The target was the toxin-antitoxin biofilm protein TabA from Bacillaceae, possibly a single domain of it.

Target sequence: MILDSYSNLNVYGAINGKIKMALDYIGKNDLSKLEMGRHDIDGDDVFLIIQNYHTKDIQEGVWEAHKKYIDIHYMIDGSELIGFANIDKLKVSQPYDEKDDCWLFSGEGDSITLDKGMFAIFFPQDVHMTSLIVQESKPVKKAVIKVRID

Starting minibinder sequence: GRKMAELAEELRRLLFWLLRKEKEYESGEKENRELLVKRIREAVEERYSPEEIEEIKEEVERVMDEILEGKDLKEITRRLREKIEELEAAQ

Structure prediction before any mutation:
Amino acid sequence: MILDSYSNLNVYGAINGKIKMALDYIGKNDLSKLEMGRHDIDGDDVFLIIQNYHTKDIQEGVWEAHKKYIDIHYMIDGSELIGFANIDKLKVSQPYDEKDDCWLFSGEGDSITLDKGMFAIFFPQDVHMTSLIVQESKPVKKAVIKVRID
Amino acid sequence: GRKMAELAEELRRLLFWLLRKEKEYESGEKENRELLVKRIREAVEERYSPEEIEEIKEEVERVMDEILEGKDLKEITRRLREKIEELEAAQ
């Protein structure tokens, strides 16, 4: 799992070219002007989803991980708490679903705060629970960039 | 009993799908609501025969109708969680 700020967007491009493409897109575009929903960067290989929602209580949280895509979460406006754990620390609660590229987990993990202008990268071993309240339920605008693993 | 445990498990799958899709549903995209309903229907039909799913079918159809009507997702998920808890307490 990677957690860093906008000023360090260029540090992680060497991991692979699709991650570089995603991080470059964040740096070259004003994401606050994008409408909600899906925007393709490179077809199904790299795309982003603009989301608006209110942060939610941990009791509504869902531990999830992905096999086909890496998640890059960039906070455009607002803040949220994100739970994270290595997949080896949690128990599978729902098996992998290929249609959703998702499997679910139960257990406990650590947390980080994703503030405005920060990004987090979740690889397949990074189980995460997003959209959680920091202090009280508040609106956020967030980009989730999906980067296909080949 | 066995039917209560099976119903609770399927409703929990539905609950987690809704919680994961919350951002798409709250975005107001009508096409996403229709796609979510289609996926829910397919998942239930793949897992259960019609005779085995009558109680599951009723609750799933109620949730699908609420989604298509644009009802507040938080109210839908709260009601569904309460139903699951009732079923689990009856075991």
């Amino acid at each position: 799992m990677i957690l860093d700020s906008y000023s360090n967007l260029n540090v992680y491009g060497a991991i692979n070219g699709k991650i570089k493409m995603a991080l470059d897109y964040i740096g070259k575009n004003d994401l606050s002007k994008l409408e909600m929903g899906r925007h393709d960067i490179d077809g199904d290989d790299v795309f982003l989803i603009i989301q608006n929602y209110h942060t939610k209580d941990i009791q509504e949280g869902v531990w999830e991980a992905h096999k086909k895509y890496i998640d890059i979460h960039y906070m455009i406006d607002g803040s949220e708490l994100i739970g994270f754990a290595n997949i080896d620390k949690l128990k599978v609660s729902q098996p992998y679903d290929e249609k959703d590229d998702c499997w679910l987990f139960s257990g406990e993990g650590d947390s980080i705060t994703l503030d405005k202008g920060m990004f987090a990268i979740f690889f397949p071993q990074d189980v995460h629970m997003t959209s959680l309240i920091v202090q009280e339920s508040k609106p956020v605008k967030k980009a989730v960039i999906k980067v296909r693993i080949d | 009993g066995r039917k209560m445990a099976e119903l609770a498990e399927e409703l929990r799958r539905l609950l987690f799908w809704l919680l994961r899709k919350e951002k798409e549903y709250e975005s107001g995209e009508k096409e996403n609501r229709e796609l979510l309903v289609k996926r829910i229907r397919e998942a239930v039909e793949e897992r259960y025969s019609p005779e085995e799913i009558e109680e599951i079918k009723e609750e799933v159809e109620r949730v699908m109708d609420e989604i298509l009507e644009g009802k507040d997702l938080k109210e839908i998920t709260r009601r569904l969680r309460e139903k699951i808890e009732e079923l689990e307490a009856a075991q």

Every structure and outcome below reflects how a predictive model saw the interface, and none was measured in a laboratory.

The first design put arginine in place of Glu22, in the binder's first helix, and was predicted to destabilize the complex. Glu22 had formed a salt bridge with Lys56 in a target loop. With arginine, the model could not place the binder reliably, plausibly because an attraction had become a repulsion between positive charges. The starting design remained the parent, the best so far and the basis for further swaps.

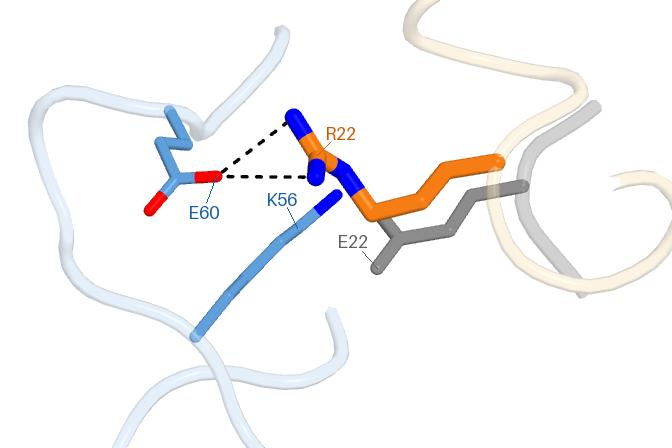
Arginine in place of binder Glu22 near target Lys56 and Glu60, with the old side chain gray, the new one orange and target residues blue. Only one of the repeated predictions is pictured each time, with dashes for its possible hydrogen bonds; the text goes by what most predictions agree on, which may be fewer bonds.

Lysine in place of Arg20, in the same helix, left the predicted stability about unchanged. The arginine had rested against the target's Val62 and Cys102 and formed salt bridges with its Glu64 and Asp100. Lysine gave up Val62 and Asp100 but still touched Cys102 and paired with Glu64. A long, positive side chain seemed to preserve what mattered, though with no gain the parent stayed.

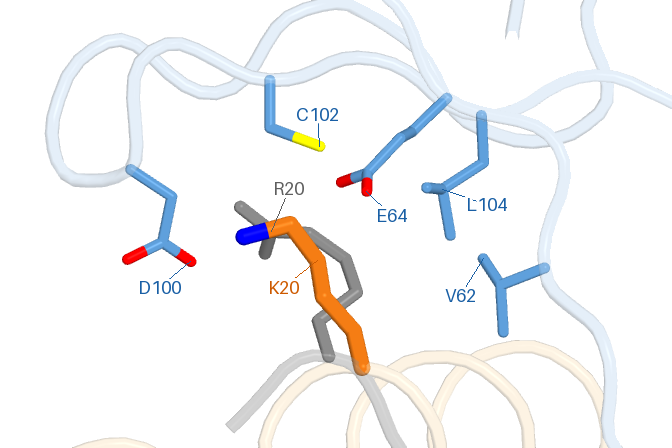
Lysine in place of binder Arg20, with target Val62, Glu64, Asp100, Cys102 and Leu104.

With isoleucine in place of Arg20, the binder was less likely to bind, by the model, and its position became uncertain. Isoleucine is short, branched and uncharged, so it could not replace the salt bridges to the target's Glu64 and Asp100. Taken with the lysine result, this suggested that the site needed charge and reach more than a hydrophobic surface. Arg20 was kept.

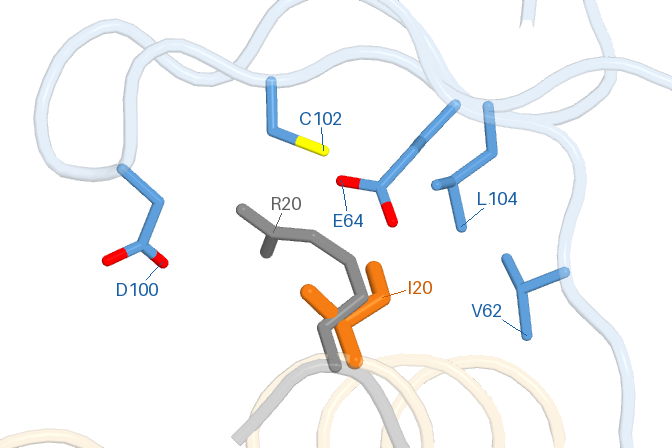
Isoleucine in place of binder Arg20, with target Val62, Glu64, Asp100, Cys102 and Leu104.

Tyrosine in place of Arg81, in the binder's fourth helix, was predicted to destabilize the complex and was dropped. The arginine had only grazed the target's Gln59 and Glu60, yet the variant had no dependable binding arrangement. Losing a positive charge near Glu60 may have mattered, although such faint contacts did not establish a cause.

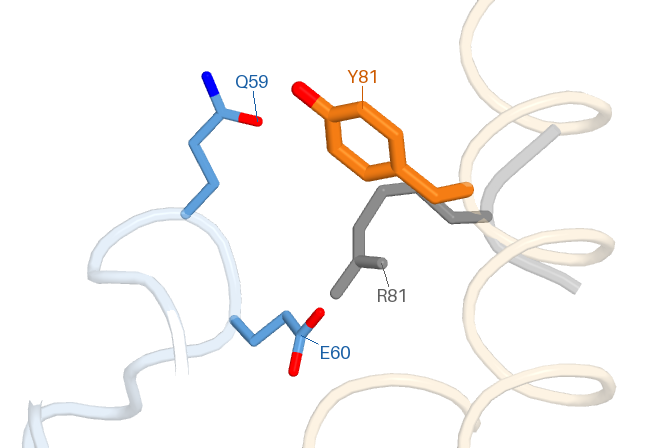
Tyrosine in place of binder Arg81, with target Gln59 and Glu60.

The next design combined methionine in place of Glu26 with leucine in place of Arg81, and the model judged it less likely to bind. Glu26, in the first helix, had brushed the target's strand at Asn52, Tyr53 and His54, while Arg81 had lain at the fringe of the target's Gln59 and Glu60. Both swaps traded charge for hydrophobic bulk, and no clear docking emerged. Neither could be blamed individually, and neither was kept.

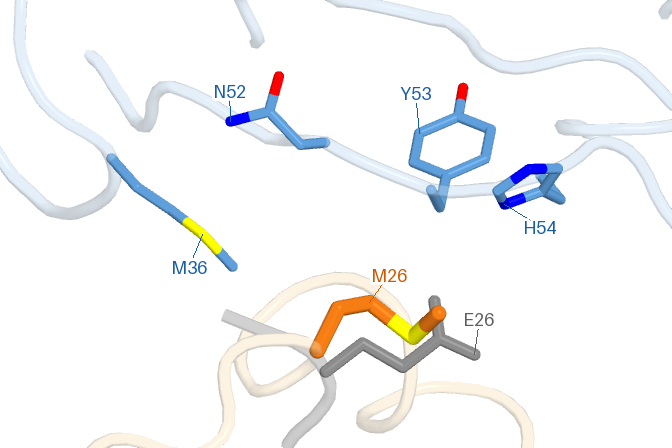
Methionine in place of binder Glu26, with target Met36, Asn52, Tyr53 and His54.

Leucine in place of Arg13, in the first helix, lowered the predicted stability of the complex. Arg13 had lain against Gln94 on a target strand, and with leucine the model was unsure where the binder belonged. A shorter, nonpolar side chain was perhaps a poor partner for the glutamine's polar amide. The parent was unchanged.

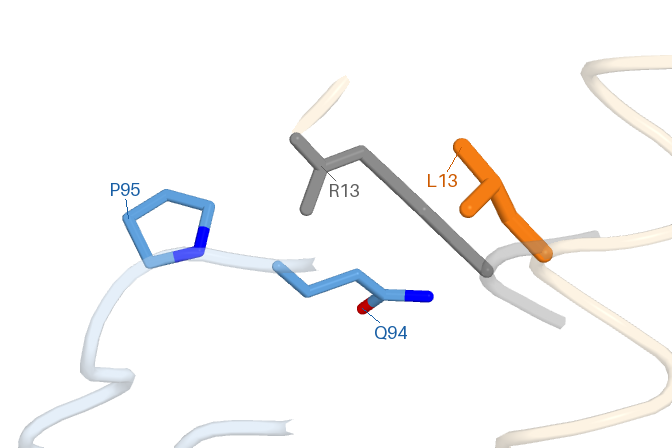
Leucine in place of binder Arg13, with target Gln94 and Pro95.

Phenylalanine in place of Leu36, together with valine in place of Ile84, was predicted to stabilize the complex. These positions, in the binder's second and fourth helices, had no lasting contact with the target before or after. Elsewhere, binder Arg47 gained a salt bridge to target Asp100, while binder Lys23 lost a hydrogen bond to target Ser131 and binder Glu46 lost a salt bridge to target Lys99. The swaps may have adjusted how the helices sat together, but the contacts did not explain the gain or single out either swap. This design became the parent.

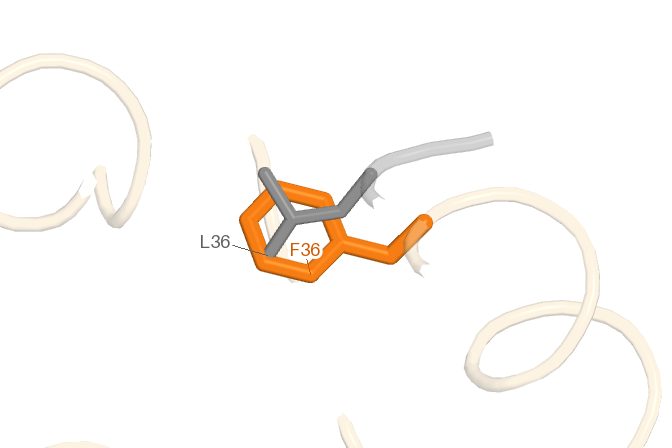
Phenylalanine in place of binder Leu36, with the old binder laid onto the new pose and no target residue close enough to draw.

Asparagine in place of Phe16, in the first helix, made the binder more likely to bind, by the model. The phenylalanine had leaned on the target's Leu104. Asparagine kept that contact and added a hydrogen bond to the target's Gln94. The binder's Arg13 also settled against Gln94 again, and its Arg20 reached Leu104. A small amide apparently suited this partly polar patch better than an aromatic ring, and may have let its neighbors approach more closely. The swap was carried forward.

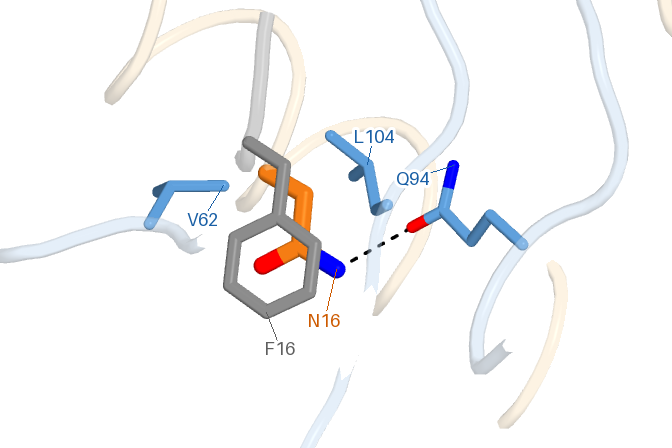
Asparagine in place of binder Phe16, with target Val62, Gln94 and Leu104.

A design with asparagine in place of Arg12 and tyrosine in place of Arg81 was predicted to destabilize the complex severely. In the parent, Arg12 of the first helix had only skimmed the target's Gln94, while Arg81 had donated a hydrogen bond to the backbone of the target's Gln59. The variant could not be positioned with any certainty. Tyrosine at 81 had already fared poorly alone in an earlier parent, but each swap's share here was unknown. Both were discarded.

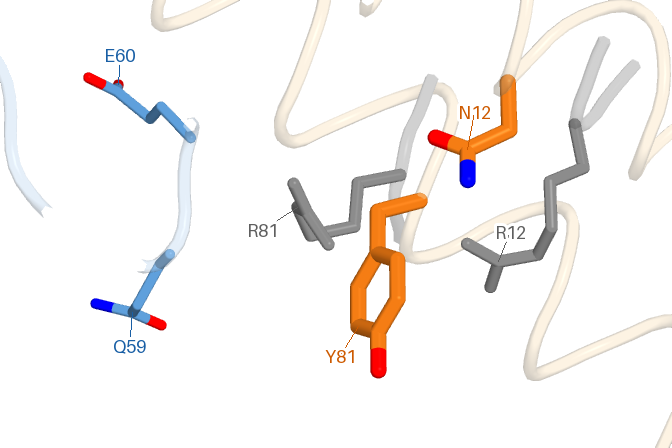
Tyrosine in place of binder Arg81 and asparagine in place of Arg12, with the variant laid onto the earlier design's pose and target Gln59 and Glu60 drawn.

Aspartate in place of Arg13 left the binder far less likely to bind, by the model. The arginine had rested on the target's Gln94, whereas the aspartate variant found no convincing fit. Like leucine before it, aspartate lacked arginine's length and positive charge. Its negative charge may have added a penalty near a target surface that included Asp97 and Asp100. Arg13 stayed.

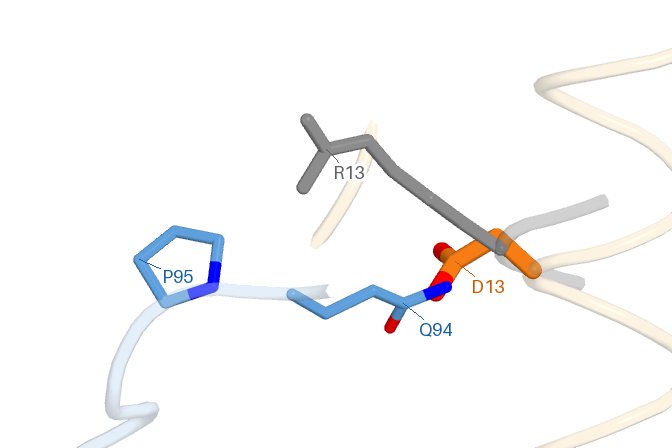
Aspartate in place of binder Arg13, with target Gln94 and Pro95.

Predicted stability fell with arginine in place of Leu19, in the first helix. Leucine had nestled against the target's Glu60 and Val62. The arginine variant kept those contacts and added a backbone hydrogen bond with the target's Lys56. Binder Arg39 also gained a salt bridge to target Asp100, but binder Arg13 lost touch with target Gln94. The added polar contacts did not pay off, perhaps because a compact hydrophobic residue fitted better beside the valine. The parent kept its leucine.

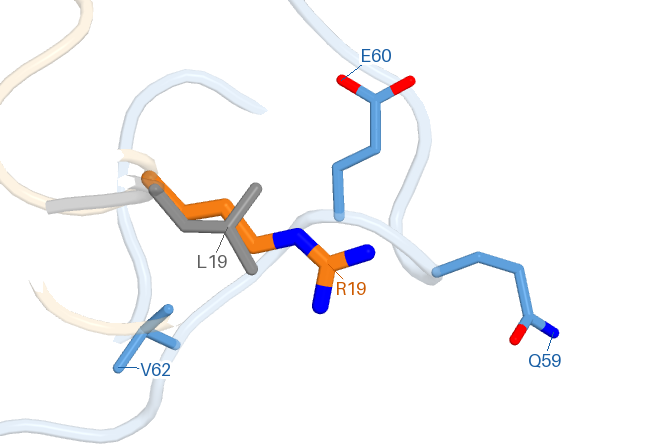
Arginine in place of binder Leu19, with target Gln59, Glu60 and Val62.

Proline in place of Lys23, also in the first helix, was predicted to stabilize the complex. It lay against the target's Gln51 and Tyr53, just as the lysine had. Binder Arg20 came to rest on target Glu64 and left target Leu104, and binder Lys21 lost its salt bridge to target Asp100. Proline usually disturbs helices, but its ring can sit well against tyrosine. It also removed a positive charge that had been close to the target's Lys56 in the starting design. Either effect could have helped, and this design became the parent.

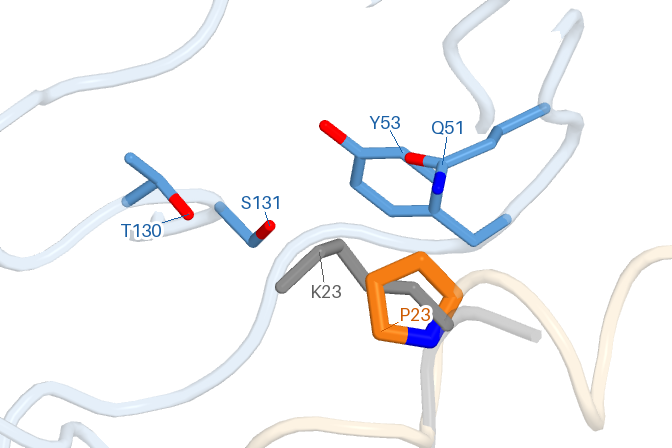
Proline in place of binder Lys23, with target Gln51, Tyr53, Thr130 and Ser131.

Tyrosine in place of Arg12 made binding much less likely, by the model, and was not kept. The arginine had made only glancing contact with the target's Gln94, too little to explain why the variant lacked a trustworthy placement. Both designs that replaced Arg12 had removed its positive charge, so a longer-range attraction to the acidic target surface was one possible reason.

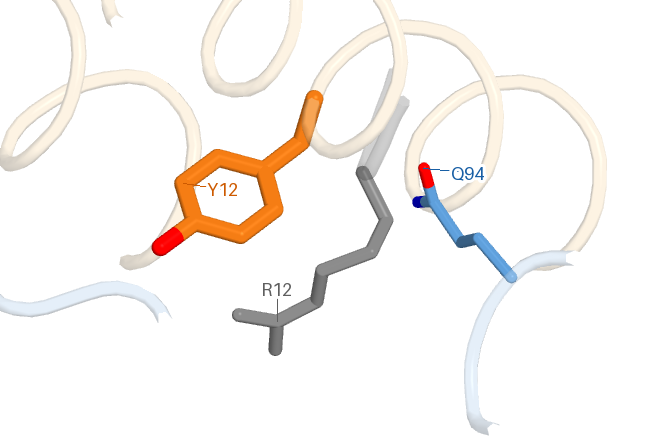
Tyrosine in place of binder Arg12, with the variant laid onto the earlier design's pose and target Gln94 drawn.

With tyrosine in place of Glu31, the binder was about as likely to bind as its parent, by the model. This position lay in a binder loop, and neither side chain engaged the target consistently, which fitted the lack of effect. The parent stayed as it was.

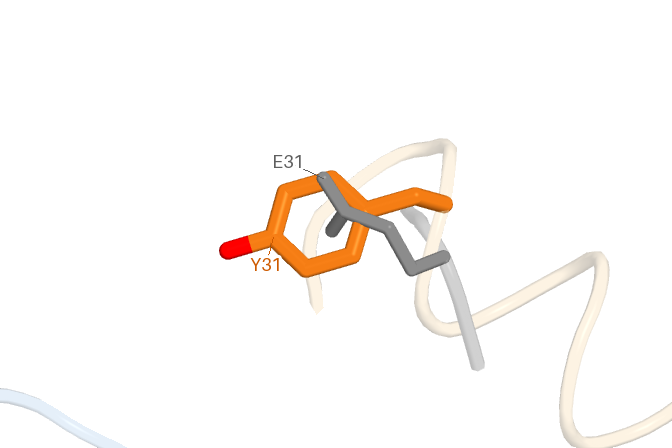
Tyrosine in place of binder Glu31, with no target residue close enough to draw.

Lysine in place of Glu9, paired with leucine in place of Glu10, was predicted to stabilize the complex. Neither of these first-helix positions held a persistent contact with the target, before or after. Elsewhere, binder Lys21 regained its salt bridge to target Asp100, and binder Arg47 formed salt bridges with target Asp97 and Asp100. Binder Arg20 no longer rested on target Glu64, though their salt bridge remained, and binder Arg81 lost its hydrogen bond to target Gln59. Making the binder less negative may have favored its approach to the acidic loop, but neither swap was tested alone. Both were kept.

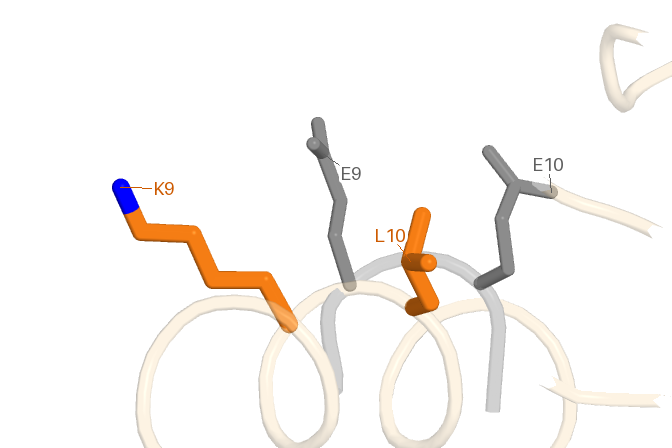
Lysine in place of binder Glu9 and leucine in place of Glu10, with no target residue close enough to draw.

That design was the best overall, carrying Lys9, Leu10, Asn16, Pro23, Phe36 and Val84. By the model, it was far more likely to bind than the starting design, and its interface was predicted with confidence.

Final sequence: GRKMAELAKLLRRLLNWLLRKEPEYESGEKENRELFVKRIREAVEERYSPEEIEEIKEEVERVMDEILEGKDLKEITRRLREKVEELEAAQ

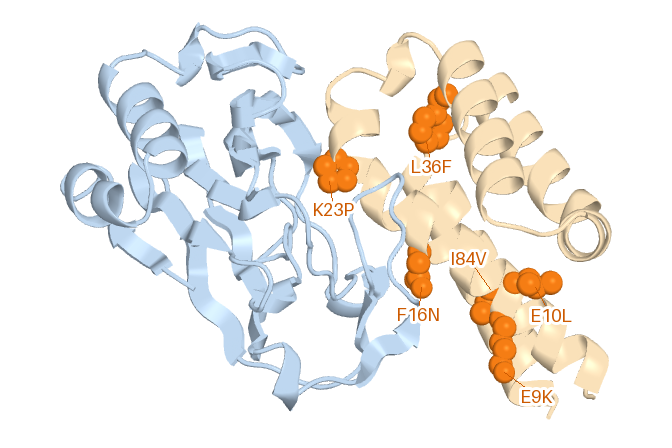
The whole final complex, with the target pale blue, the binder pale orange and the side chains that differ from the start as orange spheres.

Against TabA, the predictions favored an interface carried mainly by the binder's first helix, with positive side chains facing the target's acidic residues. Binder position 20 needed a long, positive side chain to reach target Glu64, and arginine there also paired with Asp100. The binder's Lys21, Arg47 and hydrogen-bonding Trp17 converged on the same aspartate, with Arg47 also reaching target Asp97. From the fourth helix, binder Arg78 paired with target Glu60.

Along the first helix, the model preferred arginine at 13 and a small amide at 16 against target Gln94, leucine at 19 against target Val62, and proline at 23 against target Tyr53. The binder's Glu26 and Ser27 hydrogen-bonded to the target backbone at His54 and Asn52, respectively, though neither was tested alone. Swaps away from the contact surface also helped, but were only tried in pairs.

The predictions argued against a positive charge at binder position 22 near target Lys56, arginine at 19, and shorter nonpolar or acidic replacements for Arg13. They also disfavored a short hydrophobic residue at 20 and every tested design that gave up Arg12 or Arg81, however light those residues' contacts appeared.